# Mutating a helical minibinder against ribosomal protein uS17

A phenylalanine exposed on a β-strand marks this site on small ribosomal subunit protein uS17 from Desulfosudis oleivorans, with arginines and lysines nearby. The starting 69-residue minibinder laid its first two helices across this surface. All structures and binding changes described here were computed, not observed.

Target: MKTRGLKRQFEGTVVSDKMDKTVIVAVERLVKHQEYKKYVRRTAKFAAHDEQNQCAVGDKVIITESRPLSRTKHWRVVNVVEKAV

Starting binder: GEEEEGEEEEAFFRNQLFLQMQLVLREAVEEGESREEIREFFEMFVESAREEGMDVAAFEEFYNEVMAQ

Co-folded model of the target and the binder:
């Protein structure tokens, strides 16, 4: 399936803001192991476009899937939900 | 569960990790980031890949190709 009308969104924490208009966002999630009845934490990293260079390391942000019009950006920052101190 | 939502989501995340590393490393090289900085980016992605249970050899091969320029 290419697109189903709604883009995927994730909440994550900015782990790098060193690149111009690009941040690296760590998305943590809990995956339930049925056999052990426990949740295991997994972390993925995404490069997200931050047009305004507004994000800082430690900020909690929402990223969304964007059109792959270029090789450089497939995700973008929608909103900063919690600023780092 | 019957839905197996975790397996489909995890396949998505695994597929994204390699793609995202490629984008970051290529962009970092184009921006002229230091070798140390590019290595740090690479290690970020490898850390997550190991968590996902992925074979990181392909990640290392890509890193070596990018840095061989």
């Amino acid at each position: 399936m290419k697109t189903r009308g709604l883009k995927r969104q994730f909440e994550g924490t900015v782990v790098s803001d060193k690149m111009d208009k690009t941040v690296i966002v760590a998305v943590e999630r809990l995956v339930k192991h049925q056999e052990y009845k426990k949740y295991v934490r997994r972390t993925a990293k995404f490069a997200a476009h931050d047009e305004q260079n507004q994000c800082a390391v430690g900020d909690k942000v929402i990223i969304t899937e964007s059109r792959p019009l270029s090789r450089t950006k497939h995700w973008r920052v929608v909103n900063v939900v919690e600023k780092a101190v | 569960g019957e839905e197996e939502e975790g397996e489909e989501e995890e396949a998505f995340f695994r597929n994204q990790l390699f793609l995202q590393m490629q984008l970051v490393l290529r962009e970092a090289v184009e921006e002229g980031e230091s070798r140390e900085e590019i290595r740090e980016f690479f290690e970020m992605f490898v850390e997550s890949a190991r968590e996902e249970g992925m074979d990181v050899a392909a990640f290392e091969e890509f890193y070596n190709e990018v840095m061989a320029q």

Each round mutated the reference, meaning the best design up to that point.

## E to Q at position 10, E to K at position 52

With these mutations, predicted binding fell sharply. Binder E10 had formed salt bridges with target R29 and R42, and binder E52 with R29. The variant could not be placed reliably. Removing both acids and putting a lysine near arginines plausibly made the charges less compatible.

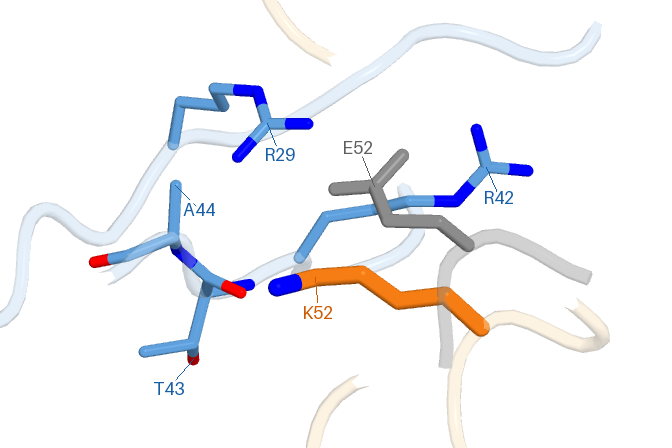
E to K at position 52, overlaid on the earlier pose near target R29 and R42, with the old side chain gray, the new one orange and target residues blue. Throughout, dashed lines are the polar contacts of just the one model drawn; the description keeps to bonds found in a majority of the models.

## Q to L at position 20

Carrying this mutation, the binder was predicted to underperform the reference by far. Binder Q20 had rested against target F46 and hydrogen-bonded to the A47 backbone. No dependable pose emerged with leucine, whose branched, nonpolar side chain may fit poorly beside polar backbone atoms.

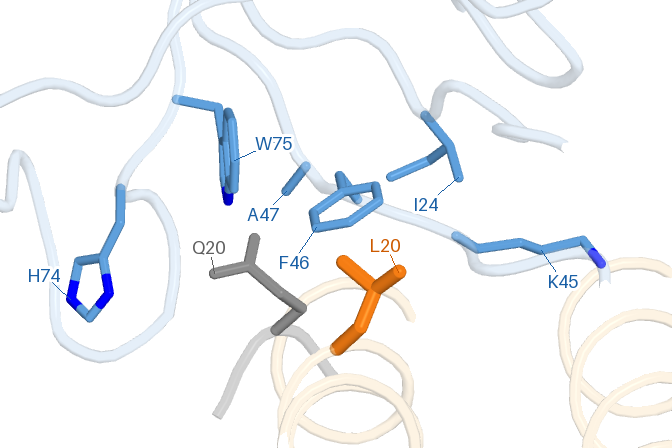
Q to L at position 20, with target F46 and A47.

## E to N at position 10, F to D at 12, E to D at 33, E to S at 40

Computed affinity decreased steeply, and the pose was uncertain. Binder F12 had packed against target R8, F10, F46 and W75, a largely aromatic patch unlikely to suit aspartate. The acids at binder positions 10 and 40, which had formed salt bridges, were also removed, so no single cause was isolated.

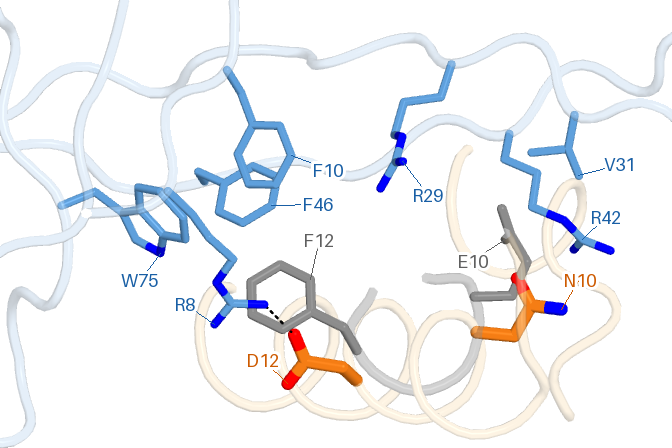
F to D at position 12 and E to N at 10, with target F10, R29, R42 and W75.

## F to Y at position 12, Q to R at 20, E to D at 31, F to A at 41

Predicted binding dropped greatly, again without a trustworthy pose. Alanine removed the binder ring that had covered target M19 and I24, and arginine brought bulk and charge beside target F46. Either could have contributed, as could the subtler substitutions.

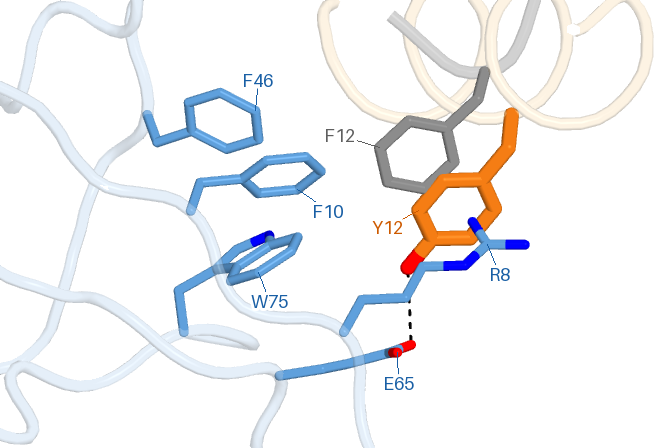
F to Y at position 12, with target R8, F10, F46 and W75.

## Q to N at position 20, E to Q at position 31

With this pair included, the binder was predicted to outbind the reference, and both mutations were kept. Binder N20 preserved the contacts with target F46 and A47 using a shorter side chain. Binder Q31 retained the packing on target M19 and the hydrogen bond to the D20 backbone, and now also packed against D20. Removing a negative charge beside that aspartate may have helped, although neither mutation was tested alone.

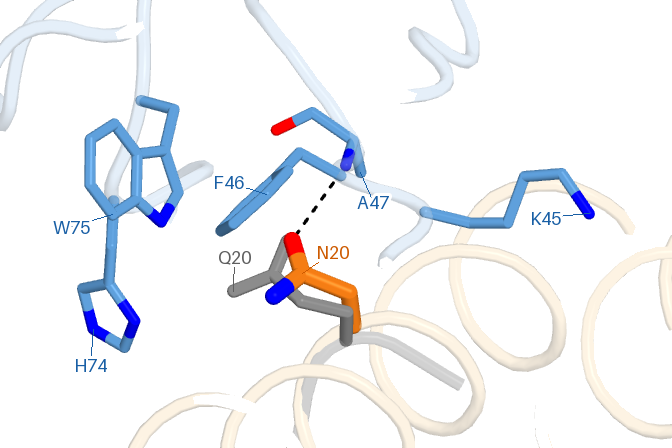
Q to N at position 20, with target F46 and A47.

## E to D at position 37

Modelled affinity was maintained, and the reference stayed. The shorter binder acid stopped packing against target K18 but kept the salt bridge, suggesting that side-chain length mattered little here.

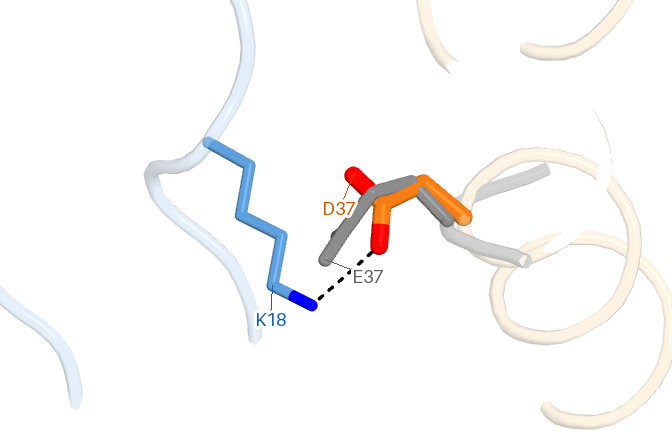
E to D at position 37, with target K18.

## E to Y at position 52

Predicted binding went up, and the mutation was carried forward. In the reference, binder E52 had only packed against target R42. Tyrosine kept that contact, reached target A44 and hydrogen-bonded to R29. A ring with a polar tip probably suited this spot because it could cover surface while still engaging an arginine.

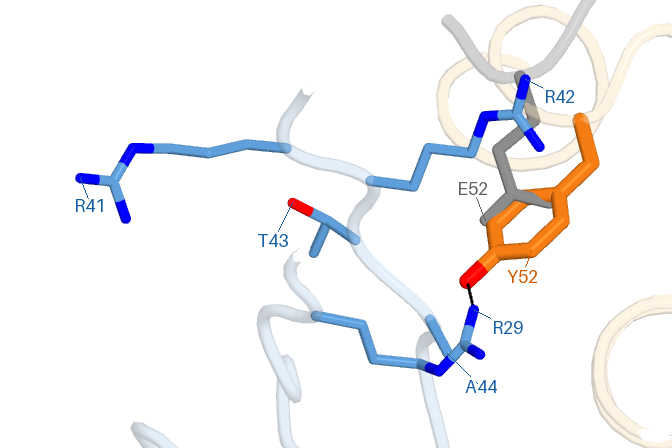
E to Y at position 52, with target R29, R42 and A44.

## E to D at position 10, L to A at 17, E to Q at 51, Y to N at 52

This variant was predicted to fall far short of the reference. Binder D10 kept its salt bridges, but A17 lost leucine's packing on target A44 and K45, and Q51 lost the hydrogen bond to the target T43 backbone. Binder N52 bonded to that backbone instead, giving up tyrosine's contacts. Reduced packing was a likely contributor.

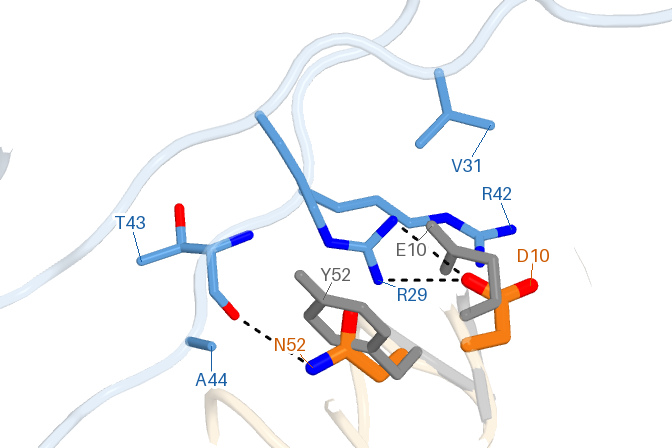
Y to N at position 52 and E to D at 10, with target R29, R42, T43 and A44.

## E to L at position 10, F to W at 12, E to K at 47, A to D at 57

Computed affinity held steady, so none of these was adopted. Binder W12 reached target F46, which F12 had ceased to touch in the reference. Binder positions 10 and 47 lost their salt bridges, the latter with target K45, while 57 made no lasting contact. Gains and losses may have cancelled.

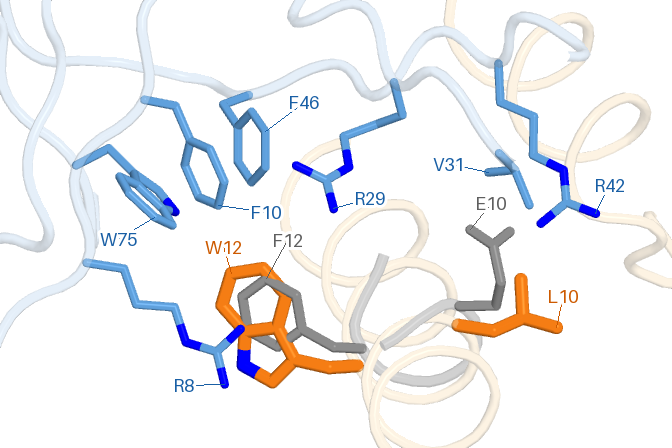
F to W at position 12 and E to L at 10, with target R29, R42, F46 and W75.

## E to Y at position 10, N to G at position 20

Predicted binding stayed put, as did the reference. Binder Y10 traded the arginine salt bridges for packing on target V31, and G20 only grazed target A47. Neither those bridges nor the hydrogen bond at position 20 therefore appeared indispensable, which hinted that leucine's problem there had been fit.

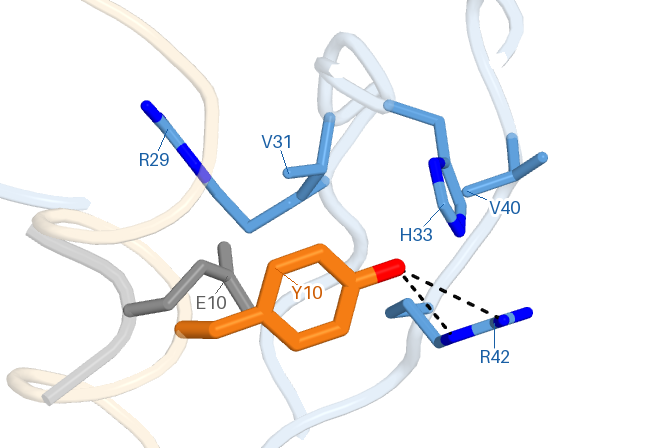
E to Y at position 10, with target R29, V31 and R42.

## E to R at position 65

With this mutation, the binder was expected to track the reference closely, and it was not retained. Binder position 65, on the third helix, had no stable target contact with either charge.

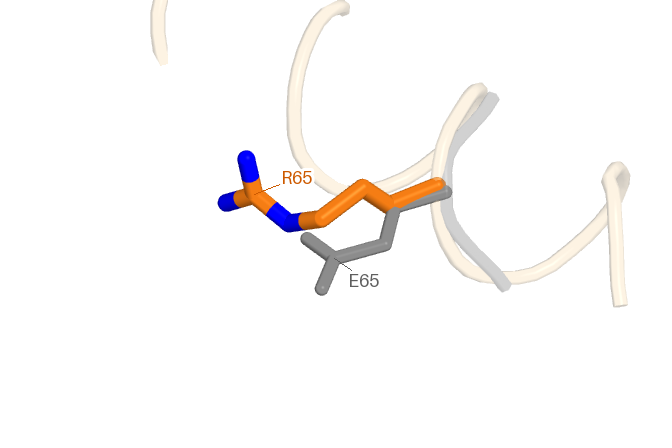
E to R at position 65, with no target residue near enough to draw.

## F to W at position 13, E to D at position 37

Modelled affinity was essentially unchanged, and the reference stood. Binder W13 kept phenylalanine's contacts with target F10, R29, A44 and F46 and added V27, while D37 still paired with target K18. The larger ring brought no evident benefit.

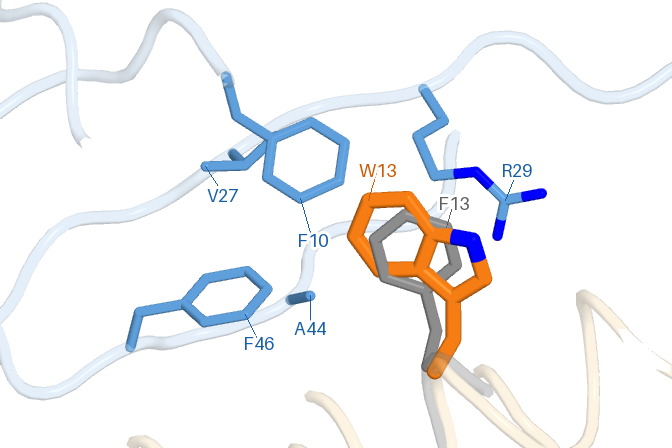
F to W at position 13, with target F10, V27, R29, A44 and F46.

## Q to R at position 31, Y to E at position 52

Predicted binding went down markedly. Binder R31 formed a salt bridge with target D20 but left M19, and binder E52 bridged to target R29 and R42 in place of tyrosine's packing. The new charge pairs apparently did not repay the lost packing, consistent with the earlier preference for tyrosine at 52.

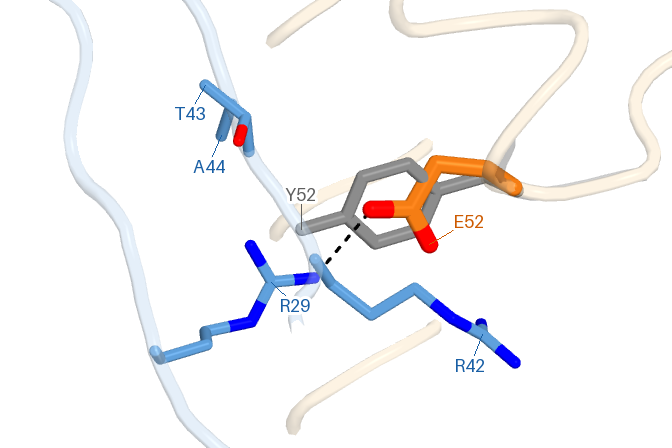
Y to E at position 52, with target R29, R42 and A44.

## F to W at position 12, F to Y at 13, L to I at 23, E to L at 33

This variant was predicted to outbind the reference and replaced it. Binder W12 added target F46 to its contacts as Y13 withdrew from it. Binder I23 packed against target T72 and K73, and L33 against M19, where their predecessors had scarcely met the target. Broader nonpolar contact plausibly explained the gain, but no mutation could be credited individually.

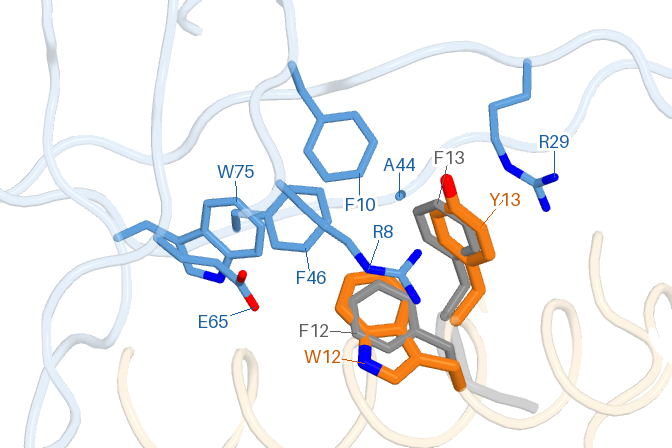
F to W at position 12 and F to Y at 13, with target R8, F10, R29, F46 and W75.

## V to A at position 24, D to E at position 55

Computed affinity was maintained, and neither mutation was kept. Binder A24 only brushed target I24 and A47, where valine had packed, and binder position 55 remained out of steady contact. New polar contacts elsewhere, including binder Y13 with target R29, may have compensated.

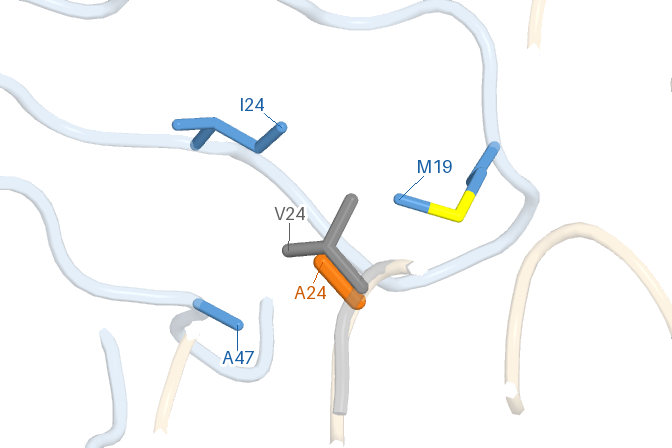
V to A at position 24, with target M19, I24 and A47.

## E to D at position 47, E to K at position 51

Predicted binding went down, leaving the reference in place. Binder E47 had hardly touched the target, but E51 had hydrogen-bonded to the side chain and backbone of target T43. Lysine lost those bonds and lay near target R42, possibly adding repulsion. Backbone hydrogen bonds involving binder M44 and S48 also disappeared.

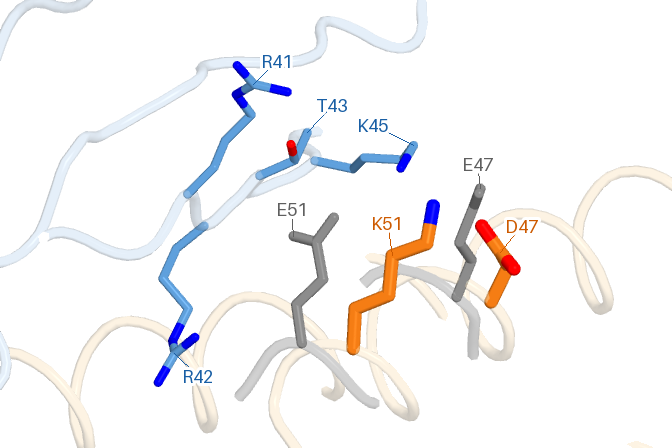
E to K at position 51 and E to D at 47, with target R42, T43 and K45.

## The resulting design

The best design carried W12, Y13, N20, I23, Q31, L33 and Y52. It had a confidently modelled interface and was predicted to bind far better than the starting binder.

Final binder: GEEEEGEEEEAWYRNQLFLNMQIVLREAVEQGLSREEIREFFEMFVESAREYGMDVAAFEEFYNEVMAQ

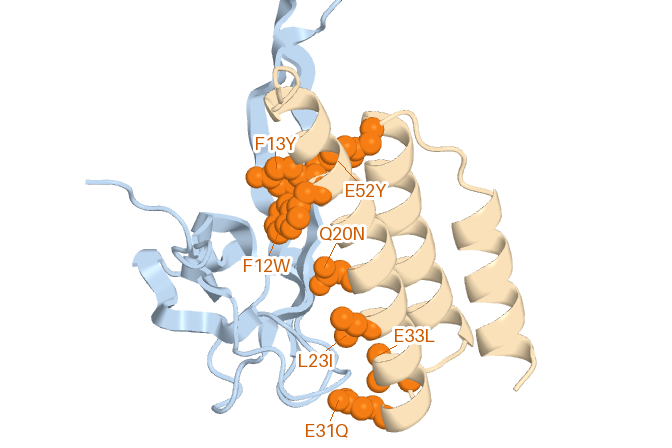
The final complex, with the target pale blue, the binder pale orange and side chains that differ from the start as orange spheres.

## What the predictions favor

The predictions favored aromatic residues at binder positions 12 and 13, over the patch around target F10, F46 and W75, and tyrosine at 52 beside target R42, the only gain traced to a single mutation. The best design covered target M19 and I24 with nonpolar side chains, including binder L33, F41, M44 and F45, and met target T72 with I23.

Near the target backbone, the preferred design used a small amide at binder position 20, a neutral amide at 31, and hydrogen-bonding S48 and E51 along target T43 to K45. Acids at binder positions 37 and 40 complemented target K18, while the salt bridges at 10 appeared replaceable.

The predictions argued against leucine at binder position 20 and, less directly, against lysine at 51 or 52, aspartate at 12, and trading packed side chains for additional salt bridges.